# Mutating a minibinder against a plant glutathione peroxidase

The target was a glutathione peroxidase from a flowering plant: MATQSSAPQSVHDFTVKDARGNDVDLSQYKGKVLLIVNVASQCGLTNKNYTELTKLYEQYKDQGLEILAFPCNQFGSQEPGTNEEIQQFACTRFKAEYPIFDKVDVNGSNAAPLYKFLKSSKGGLFGDSIKWNFSKFLVDKEGHVVDRYAPTTSPLSIEEDVKKLLEKA

The starting design was a 79-residue minibinder: GEKELAKETEEMRETMYVVLEDYYFKYKDEGKDSKESLSFAIQAMINKFVGADTELQKKIIDSLQKEQIEKVAKKYVDQ

Predicted starting complex, target first:
Amino acid sequence: MATQSSAPQSVHDFTVKDARGNDVDLSQYKGKVLLIVNVASQCGLTNKNYTELTKLYEQYKDQGLEILAFPCNQFGSQEPGTNEEIQQFACTRFKAEYPIFDKVDVNGSNAAPLYKFLKSSKGGLFGDSIKWNFSKFLVDKEGHVVDRYAPTTSPLSIEEDVKKLLEKA
Amino acid sequence: GEKELAKETEEMRETMYVVLEDYYFKYKDEGKDSKESLSFAIQAMINKFVGADTELQKKIIDSLQKEQIEKVAKKYVDQ
């Protein structure tokens, strides 16, 4: 039994960088339902996803929903901008008041540790790699990954799953 | 099960169409005409998914090429 490793069990075990490069300990999100999304400014899915993420956030933020957006340039090079440009695009165009973090890789050897954890927690029949911009992970109040959604699954279509997790004590 | 396989297969096909459209407009923006843009976009989409993690991904790519190429080509070439 002494050989059992203490592998991460929760997204709360991770630290990420915010848009200014500061450490953000995800344990601050204990007790919140999280929707974690890799984003891009120049994708055919951009307008619908940002619009609906903002609607979902406005509806549920006061009930404990948080959206964690991670810009990623790995899919079609569709997020080339600086963190500042990405922030300005999302906030000005879509009123994205949820956190948008430092740009990360989500696949490959340099993938952010958080994304390695998310992928290993919920894969699919096509493996665990992130397939395109706007892949989504749903995380419960204890930091456990509950579900994963394809890029083409709209944010508002996730609403019922979010509500169920928010209603748990 | 078979229901989960069908759902994930359709999601992958939808994702491949998004990827195809993204490449198509990238090549149009670079100055290629519609036929050339579609040809390059199809090849770029295939190259993106070559070496797919499973045999199922490969079968979906092959099915997409057979079933949808004429439909996609008509959509963009007629512009």

The site consisted mostly of target loops. Target Leu125 and Phe126 offered hydrophobic surface to the binder's first and third helices. The first helix also ran past target Lys131, Trp132, Ala150 and Thr152 to reach Gly44, Leu45 and Gln78.

Nothing was measured experimentally; all structures and binding effects were computational predictions. Each mutant was compared with its parent, the best design so far. Below, mutated residues belong to the binder and their contact partners to the target.

1. The first mutant changed glutamate 8 to arginine and glutamine 57 to tyrosine. Glu8 lay against Gly124, Leu125 and Phe126 and hydrogen-bonded to the Leu125 backbone, while Gln57 touched Phe126. The mutant scored below the parent. It could not be placed reliably on the target, leaving the cause unresolved.

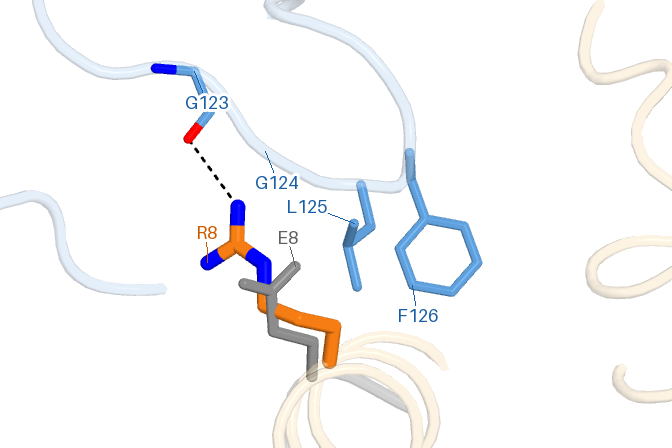
Glutamate 8 to arginine near target Gly124, Leu125 and Phe126, with the old side chain gray, the new one orange and target residues blue. These views use one predicted model apiece and draw its polar contacts as dashes; the text follows the consensus of the predictions, so the two can differ.

2. Valine 18, which rested on target Leu45, was mutated to leucine. The predicted effect was negative. No dependable complex emerged, but a longer side chain may have been hard to fit here.

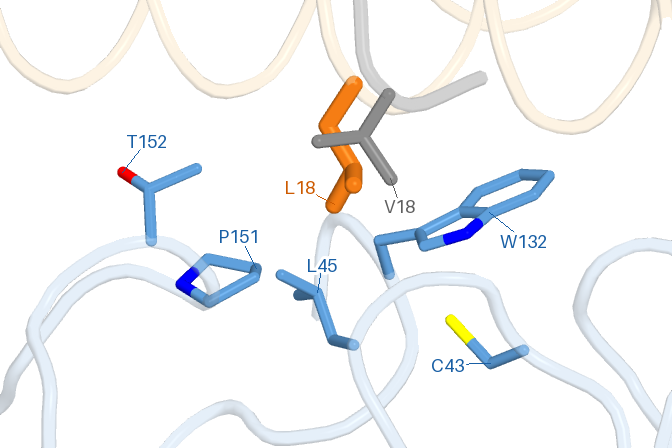
Valine 18 to leucine near target Leu45, Trp132 and Pro151.

3. Glutamate 14 to phenylalanine was paired with aspartate 53 to asparagine. Glu14 hydrogen-bonded to Thr152, and Asp53 formed a salt bridge with Lys131. This mutant ranked far worse, and its placement was uncertain. Phenylalanine cannot make that hydrogen bond, nor asparagine a salt bridge, but neither mutation was tested alone.

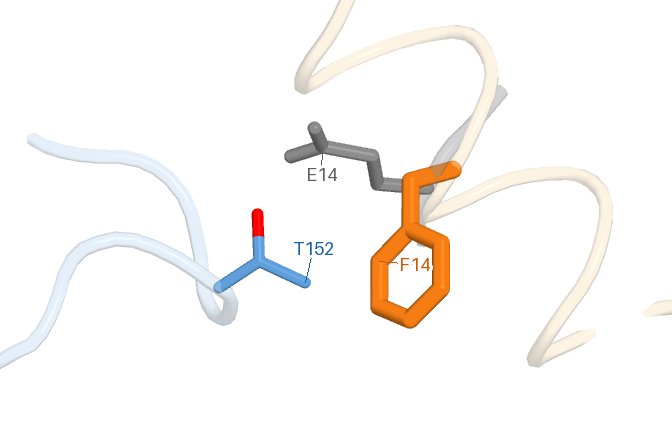
Glutamate 14 to phenylalanine beside target Thr152.

4. Phenylalanine 49 to tyrosine, in helix 2, came with leucine 56 to glutamine, in helix 3. Phe49 had no lasting target contact, whereas Leu56 touched Phe126. The pair was predicted to boost binding greatly and became the parent. Tyr49 only grazed Lys131, and binder Gln56 and Thr54 were off Phe126, but binder Tyr23 reached Gly76 and binder Lys48 bonded to the Lys131 backbone. The binder may have settled differently, though neither mutation could be credited separately.

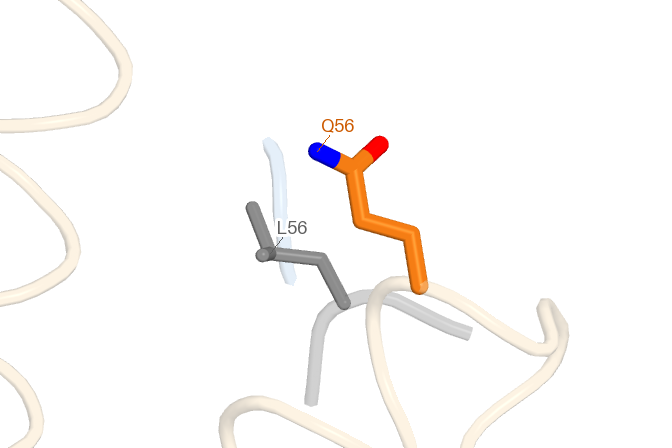
Leucine 56 to glutamine, with the old binder laid onto the new pose.

5. Next came glutamate 14 to alanine and tyrosine 27 to histidine. Glu14 bonded to Thr152, while Tyr27 had no regular partner. The score was essentially unchanged, so the parent stayed. Ala14 still touched Thr152, suggesting that the hydrogen bond was dispensable.

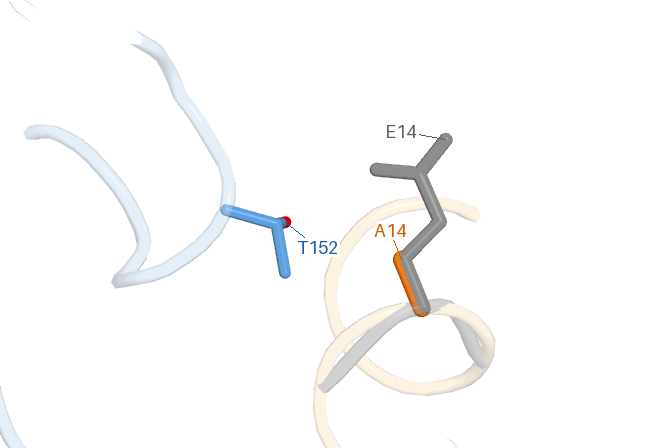
Glutamate 14 to alanine beside target Thr152.

6. Methionine 45 to tyrosine and glycine 51 to serine altered a helix 2 residue and a loop residue, neither in steady target contact. The predicted effect was neutral, and neither was kept. Ser51 made a backbone-to-backbone hydrogen bond with Phe126 and binder Tyr49 met Phe75, but binder Lys48 let go of Lys131. Gains and losses perhaps cancelled.

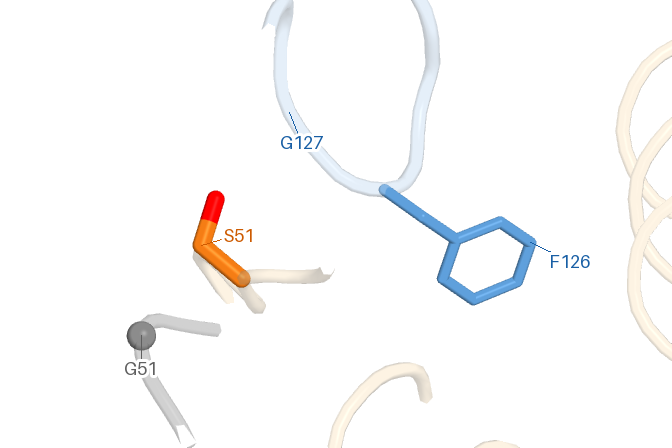
Glycine 51 to serine near target Phe126 and Gly127, with the old binder laid onto the new pose.

7. Phenylalanine 40, a helix 2 residue without a consistent target partner, was mutated to valine. The mutant ranked about level with the parent and was set aside. Valine likewise made no lasting contact, which probably explained the indifference.

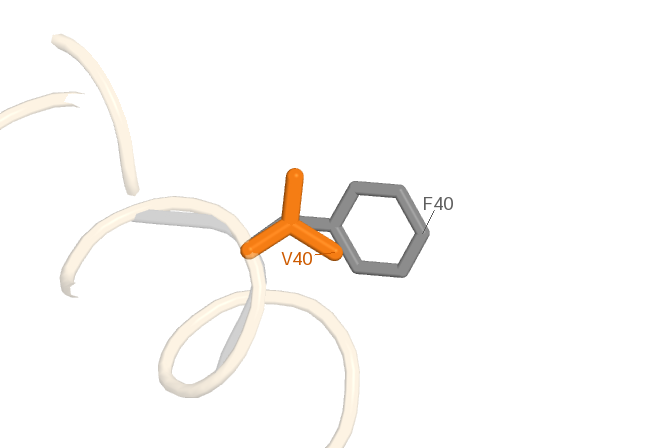
Phenylalanine 40 to valine in the binder.

8. Threonine 15 to isoleucine accompanied lysine 48 to glutamate. Thr15 only brushed Lys131, Trp132 and Ala150 through Thr152; Lys48 touched Lys131 and Trp132 and bonded to the Lys131 backbone. The combination was computed to be favorable and was carried forward. Ile15 nestled against Lys131 and Pro151, Glu48 stayed on Trp132, and binder Tyr49 took over the backbone bond. Fuller hydrophobic packing and less positive charge near target Lys131 could both have helped.

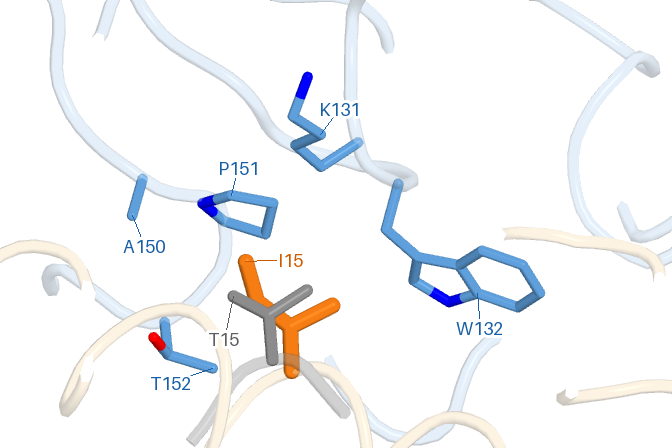
Threonine 15 to isoleucine among target Lys131, Trp132 and Pro151.

9. Tyrosine 23 was changed to aspartate and isoleucine 61 to methionine. Tyr23 lay on Gly76 and Trp132, and Ile61 on Phe126. The mutations were predicted to diminish binding. Met61 kept its partner while Asp23 lost both, although the new charge or methionine's different shape might also have mattered.

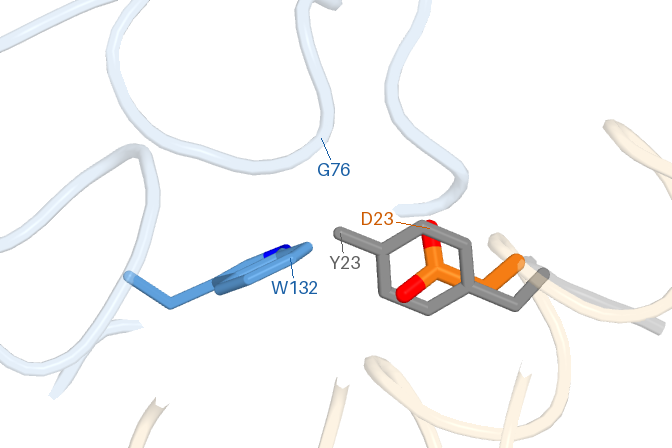
Tyrosine 23 to aspartate near target Gly76 and Trp132.

10. Isoleucine 15 to leucine was combined with aspartate 22 to leucine. Ile15 touched Lys131 and Pro151, while Asp22 hydrogen-bonded to Gln78 and the Gly44 backbone. The mutant scored far below the parent. Leu15 retained its contacts and both leucines reached Trp132, so the loss of Asp22's hydrogen bonds was the likelier cause, though it was not isolated.

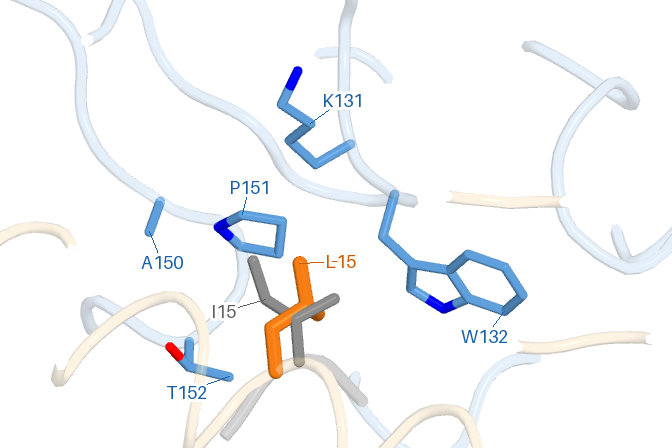
Isoleucine 15 to leucine among target Lys131, Trp132 and Pro151.

11. Glutamate 48 to tyrosine came with tyrosine 49 to glycine. Glu48 leaned on Trp132, and Tyr49 bonded to the Lys131 backbone. The result was computed to be unfavorable. Tyr48 acquired that bond and touched Phe75, Lys131 and Trp132, while Gly49 lost contact. The added packing may not have repaid losing a negative charge and putting flexible glycine in a helix.

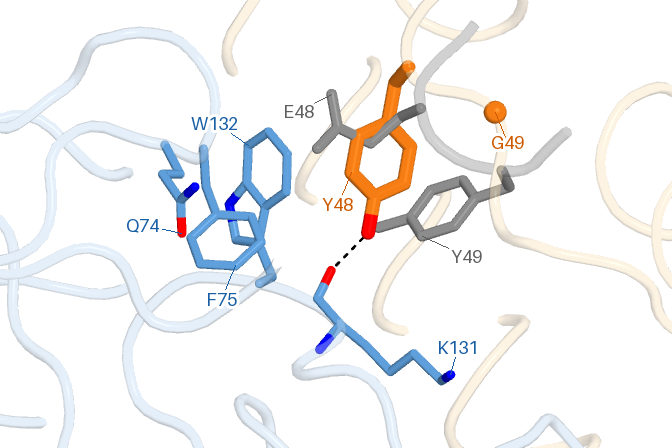
Glutamate 48 to tyrosine and tyrosine 49 to glycine near target Phe75, Lys131 and Trp132.

12. Isoleucine 15 to threonine and valine 19 to proline both fell in helix 1, where Ile15 met Lys131 and Pro151 and Val19 met Trp132. The predicted effect was strongly negative, with no trustworthy bound arrangement. Proline lacks the backbone hydrogen-bond donor that a helix needs and may have distorted it, compounding any packing lost at position 15.

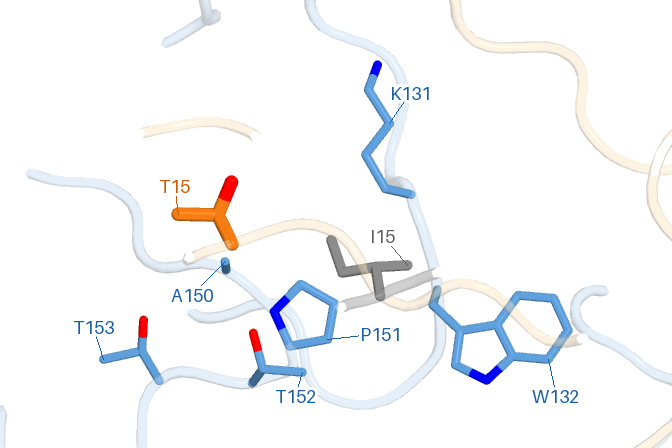
Isoleucine 15 to threonine near target Lys131 and Pro151, with the mutant laid onto the parent's pose.

13. Methionine 45, still without a steady partner, was mutated to tyrosine on its own. The mutant ranked worse. Tyr45 gained no partner either, so the contacts did not explain the drop, or why the mutation had been tolerated alongside Ser51 in an earlier parent.

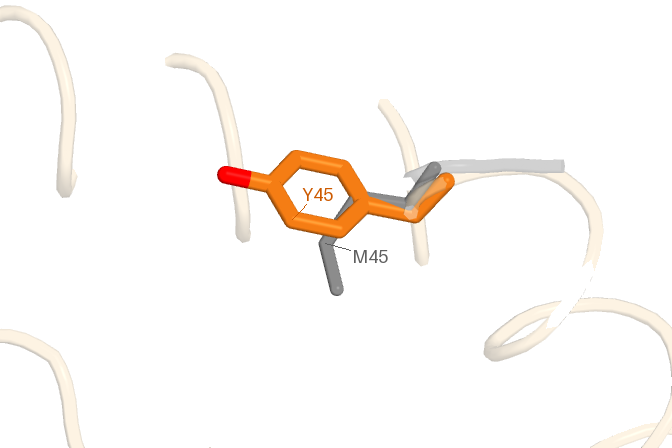
Methionine 45 to tyrosine in the binder.

14. Glutamate 48, which lay against Trp132, was returned to lysine. This scored below the parent. Lys48 kept the Trp132 contact and reclaimed the Lys131 backbone bond, which binder Tyr49 lost. The single mutation showed that glutamate itself contributed in this parent, perhaps by complementing target Lys131's charge or leaving its backbone free for the tyrosine.

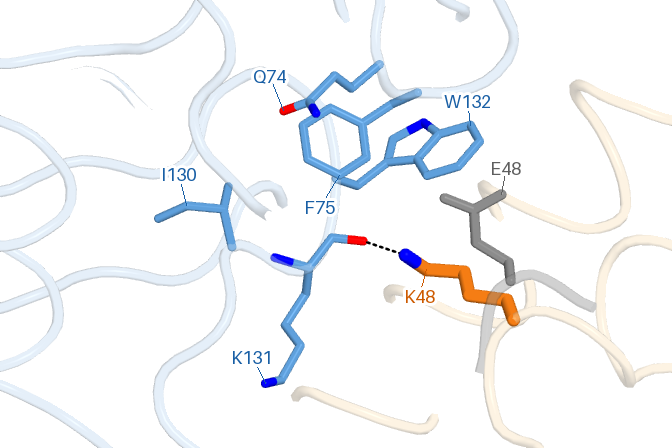
Glutamate 48 to lysine near target Lys131 and Trp132.

15. Glutamate 8 to isoleucine replaced the residue that spanned Gly124 through Phe126 and bonded to the Leu125 backbone. Binding was predicted to diminish. Ile8 still touched Leu125 and Phe126 but lost Gly124 and the bond, and binder Met12 left Lys131. This hydrophobic loop apparently also needed a polar partner for its backbone.

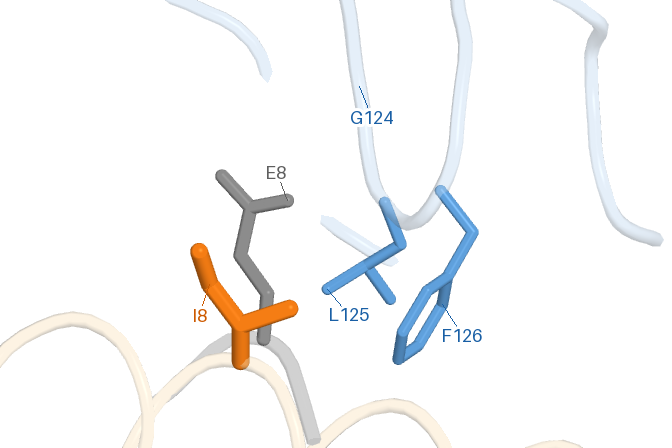
Glutamate 8 to isoleucine beside target Gly124, Leu125 and Phe126.

16. Aspartate 33, a loop residue with no persistent target contact, was mutated to valine. The mutant scored above the parent and replaced it. Val33 did not engage the target either, so the effect was presumably indirect. Binder Lys26 and Tyr49 gained hydrogen bonds to the Gly76 and Gln74 backbones, respectively, and binder Met45 met Trp132, while binder Tyr23 and Glu48 lost their packing contacts.

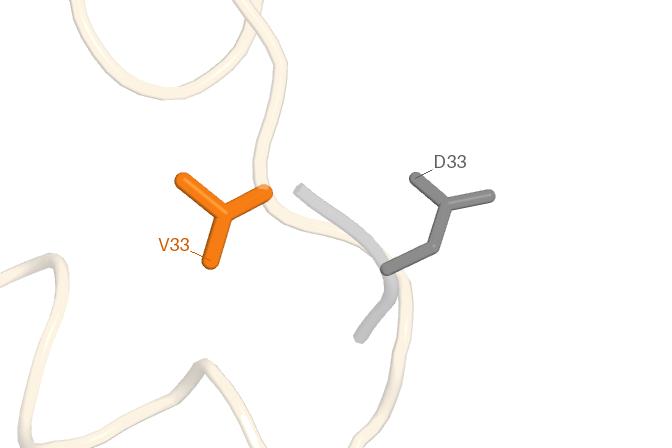
Aspartate 33 to valine, with the old binder laid onto the new pose.

17. Valine 50 to phenylalanine was joined by glycine 51 to tyrosine. In this loop, Val50 sat against Phe126 and Lys131, and Gly51 shared a backbone hydrogen bond with Phe126. The pair was computed to be highly unfavorable. No reliable complex was obtained; two aromatic rings may have crowded a close approach between backbones.

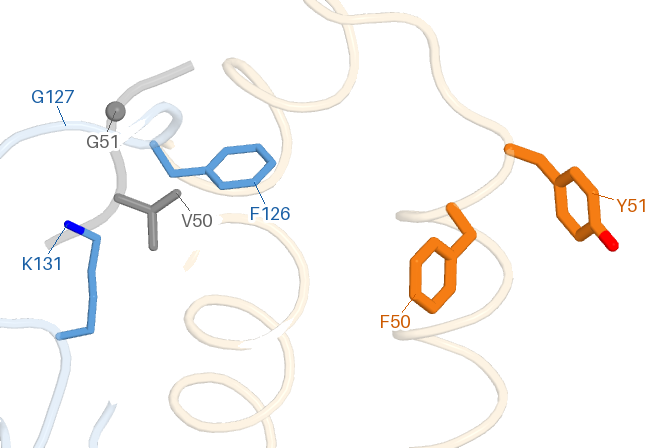
Valine 50 to phenylalanine and glycine 51 to tyrosine near target Phe126, Gly127 and Lys131, with the mutant laid onto the parent's pose.

The best design was mutant 16, which ranked far better than the start and had a confidently predicted interface. It carried threonine 15 to isoleucine, aspartate 33 to valine, lysine 48 to glutamate, phenylalanine 49 to tyrosine and leucine 56 to glutamine.

Its sequence was: GEKELAKETEEMREIMYVVLEDYYFKYKDEGKVSKESLSFAIQAMINEYVGADTEQQKKIIDSLQKEQIEKVAKKYVDQ

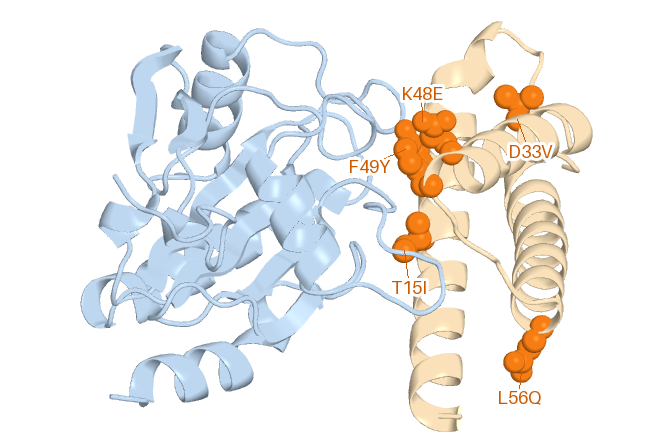
The final complex, with the target pale blue, the binder pale orange and side chains that differ from the start as orange spheres.

Against this target, the predictions favored hydrophobic packing combined with hydrogen bonds to loop backbones. Binder Met12, Val50, Ile60 and Ile61 gathered around target Phe126, and binder Val19 and Met45 met target Trp132. Branched binder residues Ile15 and Val18 suited target Pro151 and Leu45. The favored polar side chains were glutamate at binder position 8 for the Leu125 backbone, aspartate at 22 for Gly44 and Gln78, and tyrosine at 49 for the Gln74 backbone. Glutamate was preferred to lysine at 48, and valine to aspartate at 33, although neither held a steady contact in the final model.

The predictions argued against hydrophobic replacement of binder Glu8, leucine at 18 and tyrosine alone at 45. With less certainty, because the mutations came in pairs, they also disfavored leucine at 22, proline or glycine within the contacting helices, and bulky rings at 50 and 51.